# Recognition of the antitoxin RelF by a helical minibinder

The target is the antitoxin RelF from Mycobacterium tuberculosis: MRILPISTIKGKLNEFVDAVSSTQDQITITKNGAPAAVLVGADEWESLQETLYWLAQPGIRESIAEADADIASGRTYGEDEIRAEFGVPRRPH

The starting binder has 85 residues: MNKNKDLARLARWVEKWIKMTAKDAIESLSKKKYSPEELKALKSKLKKRLKALIGLSNYSKENKEAATKWLSELADDIFGIAKNQ

The site spans helices and loops of RelF. It is rich in acidic residues, including D43, E46, E50, D70, E79 and E85, among which lie the aromatic and aliphatic side chains of W54, I60, Y77, I82, F86 and V88. The binder meets this surface with three helices and their adjoining loops.

All structures and binding outcomes here are computed predictions, and none comes from an assay. Each mutant carries replacements in the binder and is compared with the parent sequence, the best design up to that point.

## 1. Positions 11 and 18

The first mutant combines A to V at position 11 with I to Y at position 18. The predicted verdict is a probable loss. In the binder's opening loop, A11 rests against target A67 and D70, whereas valine only grazes Y77 and I82, and binder R9 loses its hydrogen bonds to target T76. Position 18, in helix 1, keeps its contact with target F86. A displaced loop may be responsible, though neither replacement is tested alone.

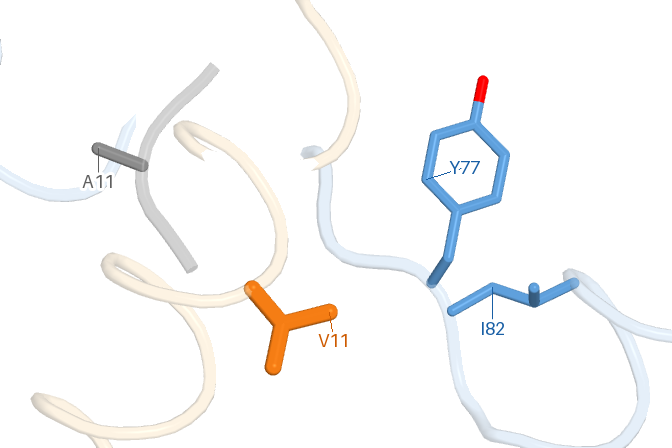
A to V at position 11, with the old binder laid onto the new pose, the old side chain gray, the new one orange and target Y77 and I82 blue. These views use one predicted model apiece and draw its polar contacts as dashes; a bond that most other predictions lack is treated as absent in the text.

## 2. Positions 1 and 49

For M to N at position 1 with R to Y at position 49, the model expects binding to fall sharply. Binder M1 has no steady contact, but R49 in helix 2 forms a salt bridge with target E50 and lies against Y53 and W54. Tyrosine cannot supply that charge, a plausible cause, although the mutant cannot be placed reliably on RelF.

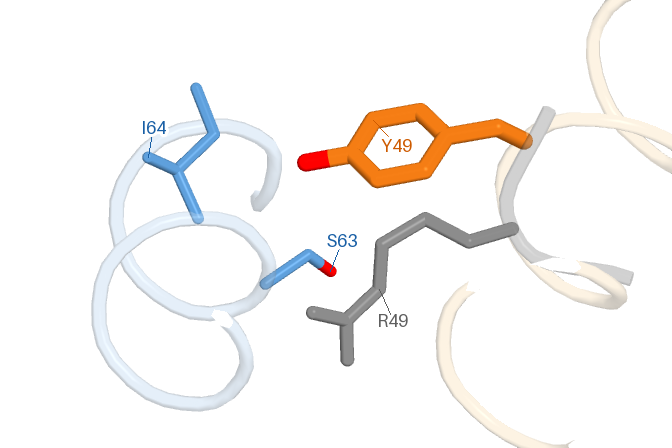
R to Y at position 49, with the old binder overlaid on the new pose and target S63 and I64 drawn.

## 3. Positions 19 and 78

The entry for K to L at position 19 with I to Y at position 78 is a predicted regression from the parent sequence. Binder K19 in helix 1 pairs with target E85, and I78 in helix 3 touches target V88. Lost charge or added bulk could each matter, and the mutant's modelled position is too uncertain to distinguish them.

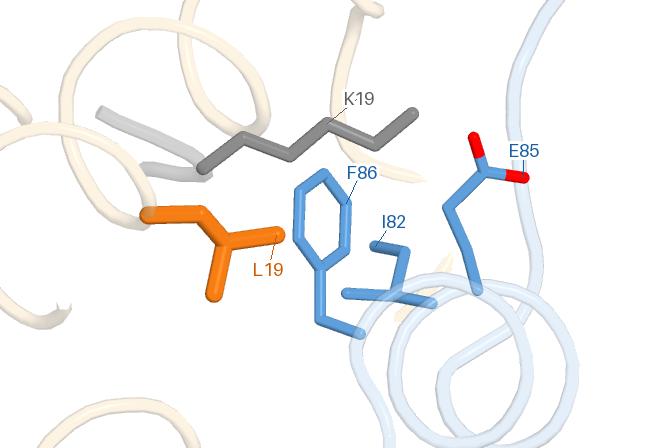
K to L at position 19, with target I82, E85 and F86.

## 4. Positions 5 and 49

Put simply, K to R at position 5 with R to F at position 49 is predicted to make the binder stick far less tightly. No dependable pose emerges. The loop replacement conserves charge at a position without steady contact, so suspicion falls on the loss of binder R49. Phenylalanine could meet aromatic neighbours but cannot pair with target E50.

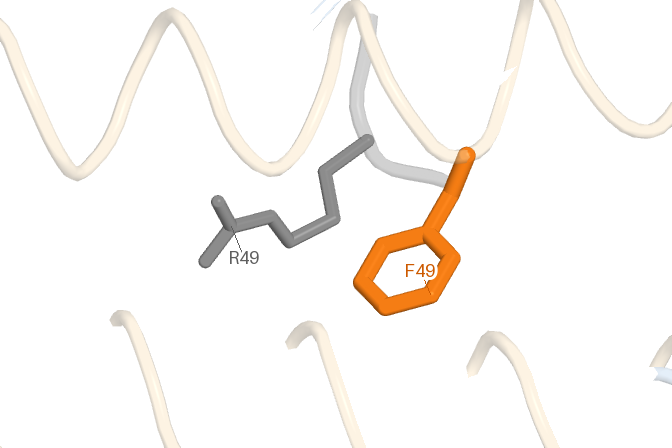
R to F at position 49, with the old binder overlaid on the new pose.

## 5. Positions 5 and 48

This mutant joins K to I at position 5 with K to R at position 48. The computed verdict is neutral. Position 5 still has no steady partner. In helix 2, arginine preserves the salt bridge to target E46 and exchanges the one to D43 for contact with S47, suggesting that either basic residue serves here.

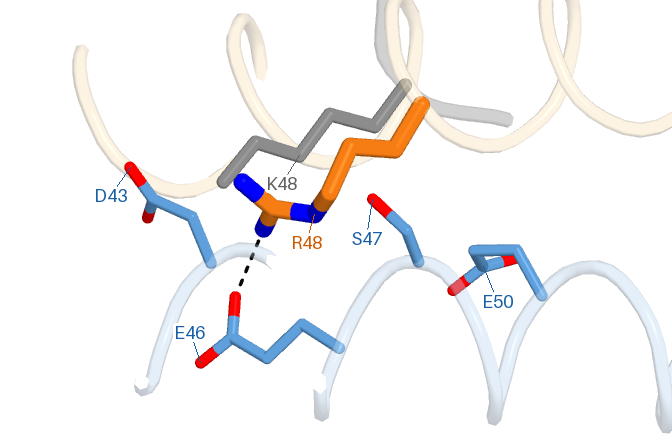
K to R at position 48, with target D43, E46, S47 and E50.

## 6. Positions 7 and 44

For L to E at position 7 with S to K at position 44, the model expects binding to hold. Neither original residue has a steady contact. K44 in helix 2 now forms salt bridges with target D43 and E46. In the loop, E7 pairs with target R90 but approaches the like charges of E79 and D80, while binder R9 loses its hydrogen bonds to target T76. Gains and costs may cancel.

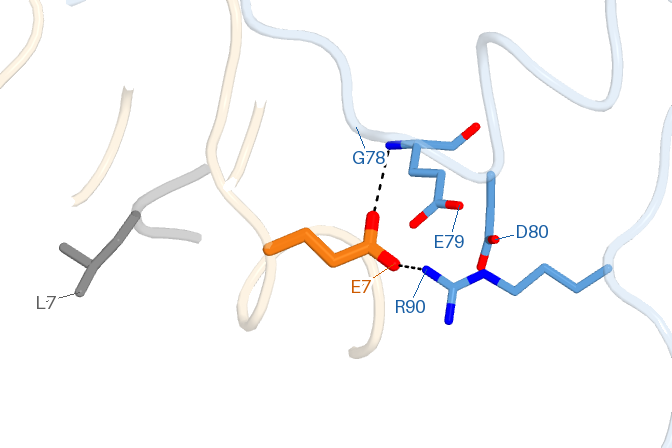
L to E at position 7, with the old binder overlaid on the new pose and target G78, E79, D80 and R90 drawn.

## 7. Positions 22 and 44

A to L at position 22 with S to K at position 44 enters as a predicted improvement on the parent sequence. Leucine in helix 1 offers target F86 more nonpolar surface than alanine does, and binder I26 now joins it. K44 again pairs with target D43 and E46, though binder K48 gives up its bridge to E46. Either replacement may contribute, and both are carried forward.

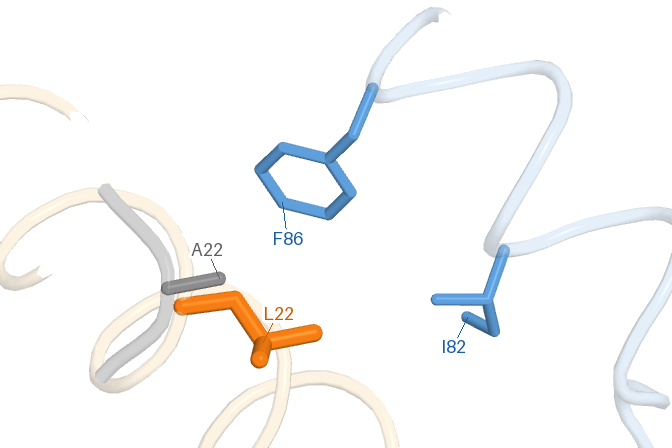
A to L at position 22, with target I82 and F86.

## 8. Positions 11 and 81

In short, A to Y at position 11 with I to Y at position 81 leaves the modelled binder sticking about as before. Y11 meets target I71 in place of A67 and D70. Y81 in helix 3 reaches beyond target V88 to R91 and hydrogen-bonds to the backbone of P89. Binder R12, however, loses interactions with target D70 and Y77, perhaps offsetting that reach.

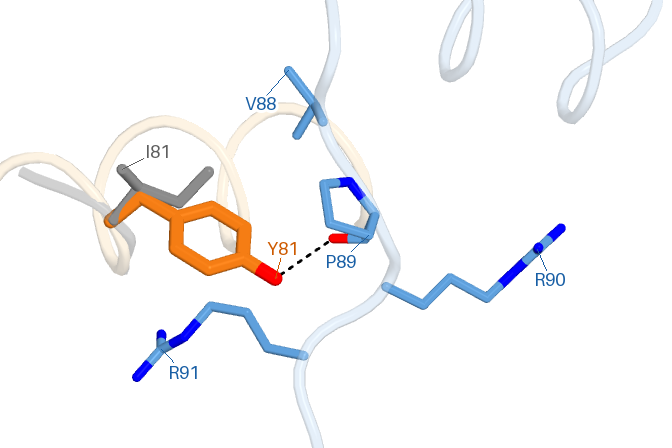
I to Y at position 81, with target V88, P89, R90 and R91.

## 9. Position 17

The sole replacement is W to L at position 17. The predicted verdict is a loss. From helix 1, tryptophan spans target W54, Q57 and I60 and hydrogen-bonds to S63. Leucine, smaller and without a side-chain donor, retains only W54, which appears insufficient in this parent sequence.

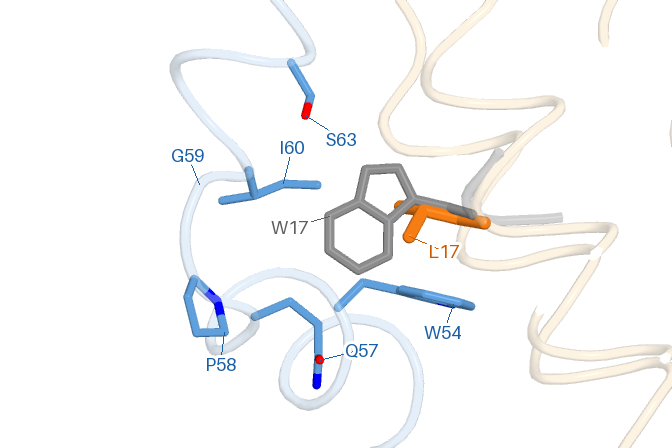
W to L at position 17, with target W54, Q57, I60 and S63.

## 10. Position 10

For L to H at position 10, the model expects binding to hold. This loop residue engages target Y77 through a hydrogen bond between backbones. Histidine preserves that bond, which probably explains the tolerance.

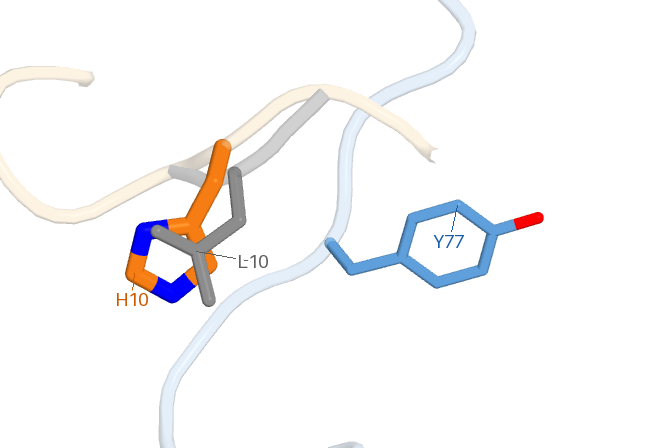
L to H at position 10, with target Y77.

## 11. Position 13

W to A at position 13 registers as a computed improvement on the parent sequence. Despite its size, this helix 1 tryptophan touches only target S63 in the parent. Alanine keeps that contact and adds a backbone hydrogen bond to target D70, while binder R12 gains a salt bridge with target E66. Removing bulk may let the helix seat better. The replacement is carried forward.

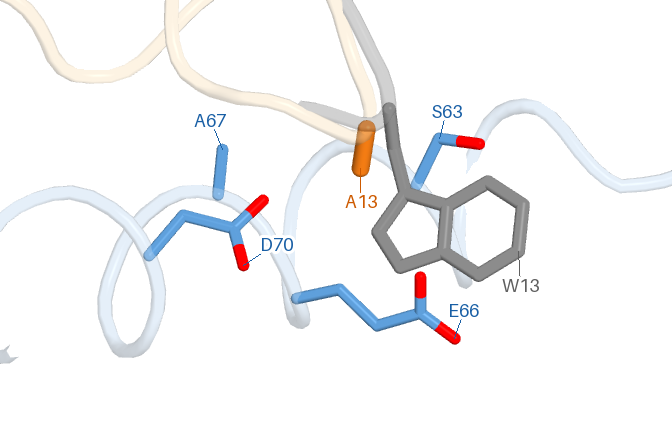
W to A at position 13, with target S63, E66, A67 and D70.

## 12. Positions 17 and 48

Put simply, W to L at position 17 with K to R at position 48 is expected to leave the binder sticking much as before. Leucine again retains only target W54, and R48 pairs with target D43. Binder A13 now reaches target A67, so the smaller neighbour may make leucine easier to accommodate, although compensation by arginine is also possible. The parent sequence stays.

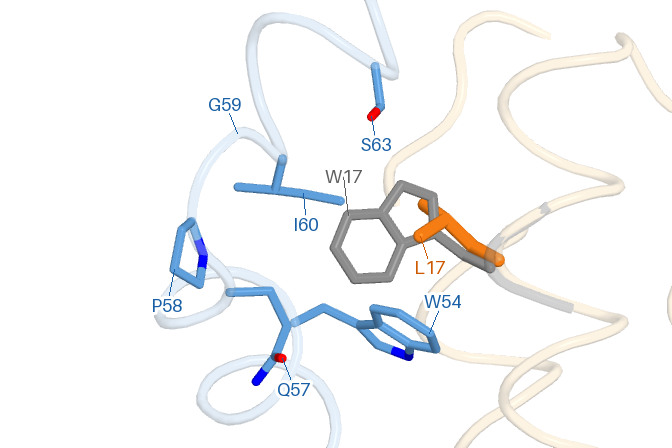
W to L at position 17, with target W54, Q57, G59, I60 and S63.

## 13. Positions 49 and 58

This mutant pairs R to Y at position 49 with N to M at position 58. The predicted verdict is a large loss. Binder loop residue N58 only brushes target I64 and D68, whereas R49 engages E50, Y53 and W54. As with the other aromatic replacements of R49, the complex has no reliable arrangement, pointing to the arginine's removal as the common cause.

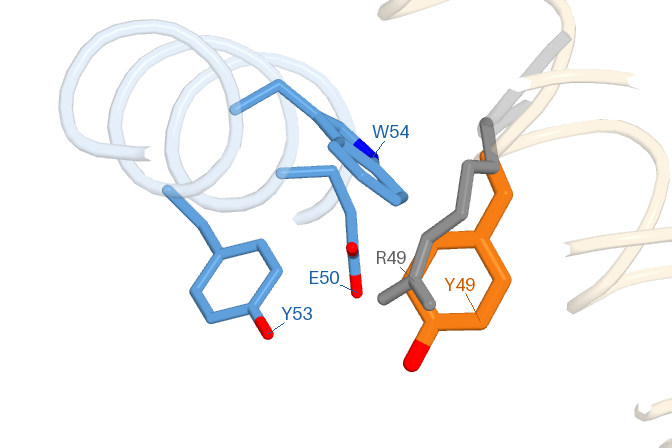
R to Y at position 49, with target E50, Y53 and W54.

## 14. Position 12

For R to A at position 12, the model expects binding to hold. At the start of helix 1, alanine forfeits salt bridges to target E66 and D70 but keeps backbone hydrogen bonds to D70 and R75. It also removes a positive charge from beside target R75. The backbone may matter more here than the side chain.

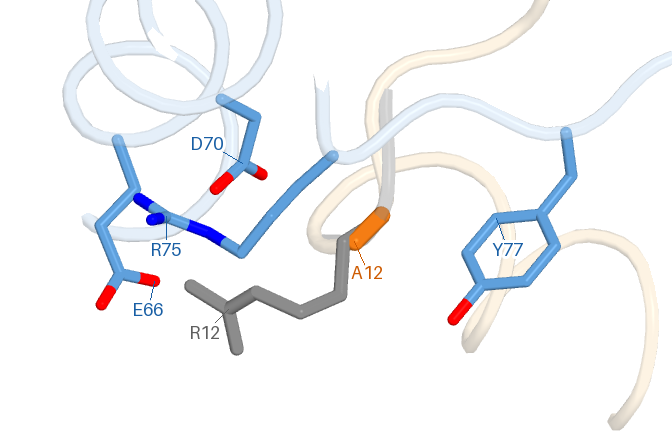
R to A at position 12, with target E66, D70, R75 and Y77.

## 15. Positions 17 and 19

The entry for W to L at position 17 with K to H at position 19 is a slight predicted improvement on the parent sequence. Leucine keeps only target W54, while histidine trades the salt bridge with target E85 for a hydrogen bond and stays against F86. Binder L10 gains contact with target I82, and binder A13 with target A67. Helix 1 may settle differently, but the contacts do not clearly explain the gain. Both replacements are carried forward.

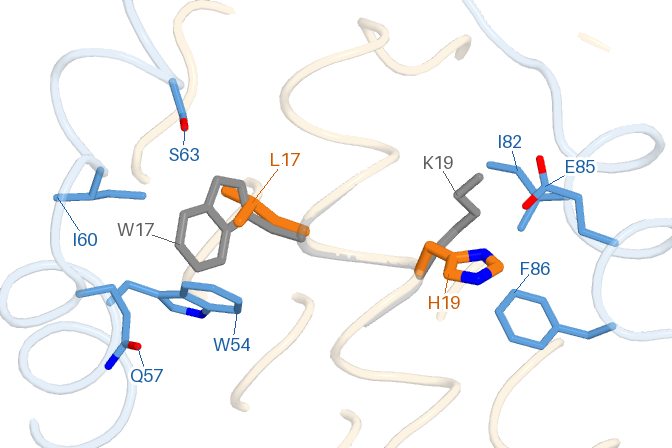
W to L at position 17 and K to H at position 19, with target W54, I60, S63, E85 and F86.

## 16. Positions 5 and 53

In plain terms, K to I at position 5 with L to F at position 53 is predicted to make the binder stick less tightly. In this parent sequence, K5 has a salt bridge to target D80, which isoleucine loses. Phenylalanine in helix 2 keeps target W54 and adds I60, but its larger ring may fit less well. Either replacement could account for the decline.

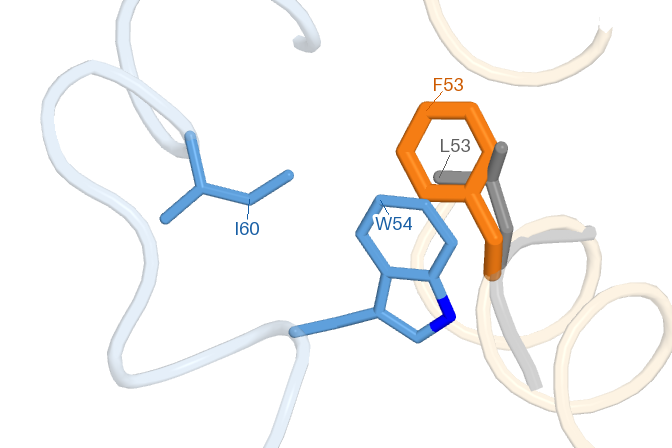
L to F at position 53, with target W54 and I60.

## 17. Positions 13 and 73

Here A to N at position 13 accompanies E to K at position 73. The computed verdict is a loss. Asparagine gains a hydrogen bond to target E66 but leaves A67. Lysine in helix 3 removes a like-charge approach to target E79, yet only skims the positive R83. Renewed bulk at position 13 may be the cost, though the contacts do not settle this.

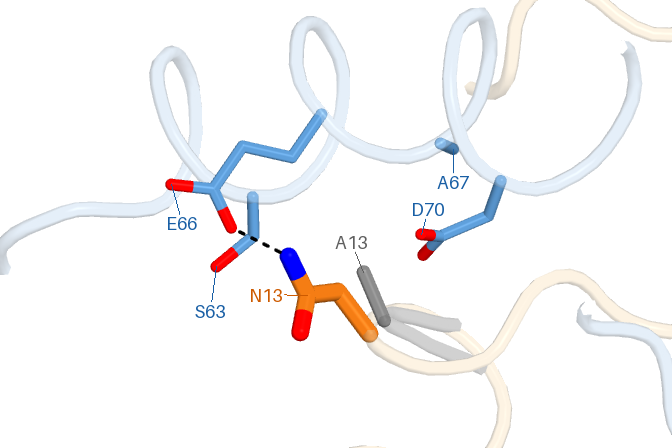
A to N at position 13, with target S63, E66, A67 and D70.

## The resulting design and what RelF asks of a binder

The best design overall is mutant 15: MNKNKDLARLARAVEKLIHMTLKDAIESLSKKKYSPEELKALKKKLKKRLKALIGLSNYSKENKEAATKWLSELADDIFGIAKNQ

It differs from the start by A13, L17, H19, L22 and K44. Its predicted binding is far better, and its interface is modelled with confidence.

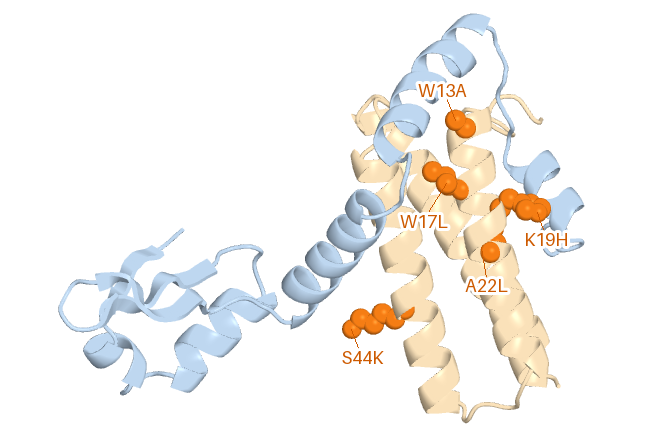
The final complex, with the target pale blue, the binder pale orange and the side chains that differ from the start as orange spheres.

The predictions most strongly favor arginine at binder position 49, where it pairs with target E50 and lies against Y53 and W54. Nearby, binder leucines 53 and 56 cover target W54. Leucine at position 17 joins them, but is tolerated only in mutants that also carry A13 and a further replacement. They also favor a small residue at position 13, facing target S63, E66 and A67, and the combination of nonpolar L22 against target F86 with positive K44 beside target D43 and E46.

Position 48 appears to accept lysine or arginine, and position 19 to suit a polar partner for target E85. Positions 10 and 12 hold the target through backbone hydrogen bonds and tolerate the replacements tried.

The predictions argue above all against aromatic residues at position 49. More tentatively, since each comes from a paired mutant, they disfavor valine at 11, asparagine at 13, leucine at 19, phenylalanine at 53, and removing binder K5 once it pairs with target D80.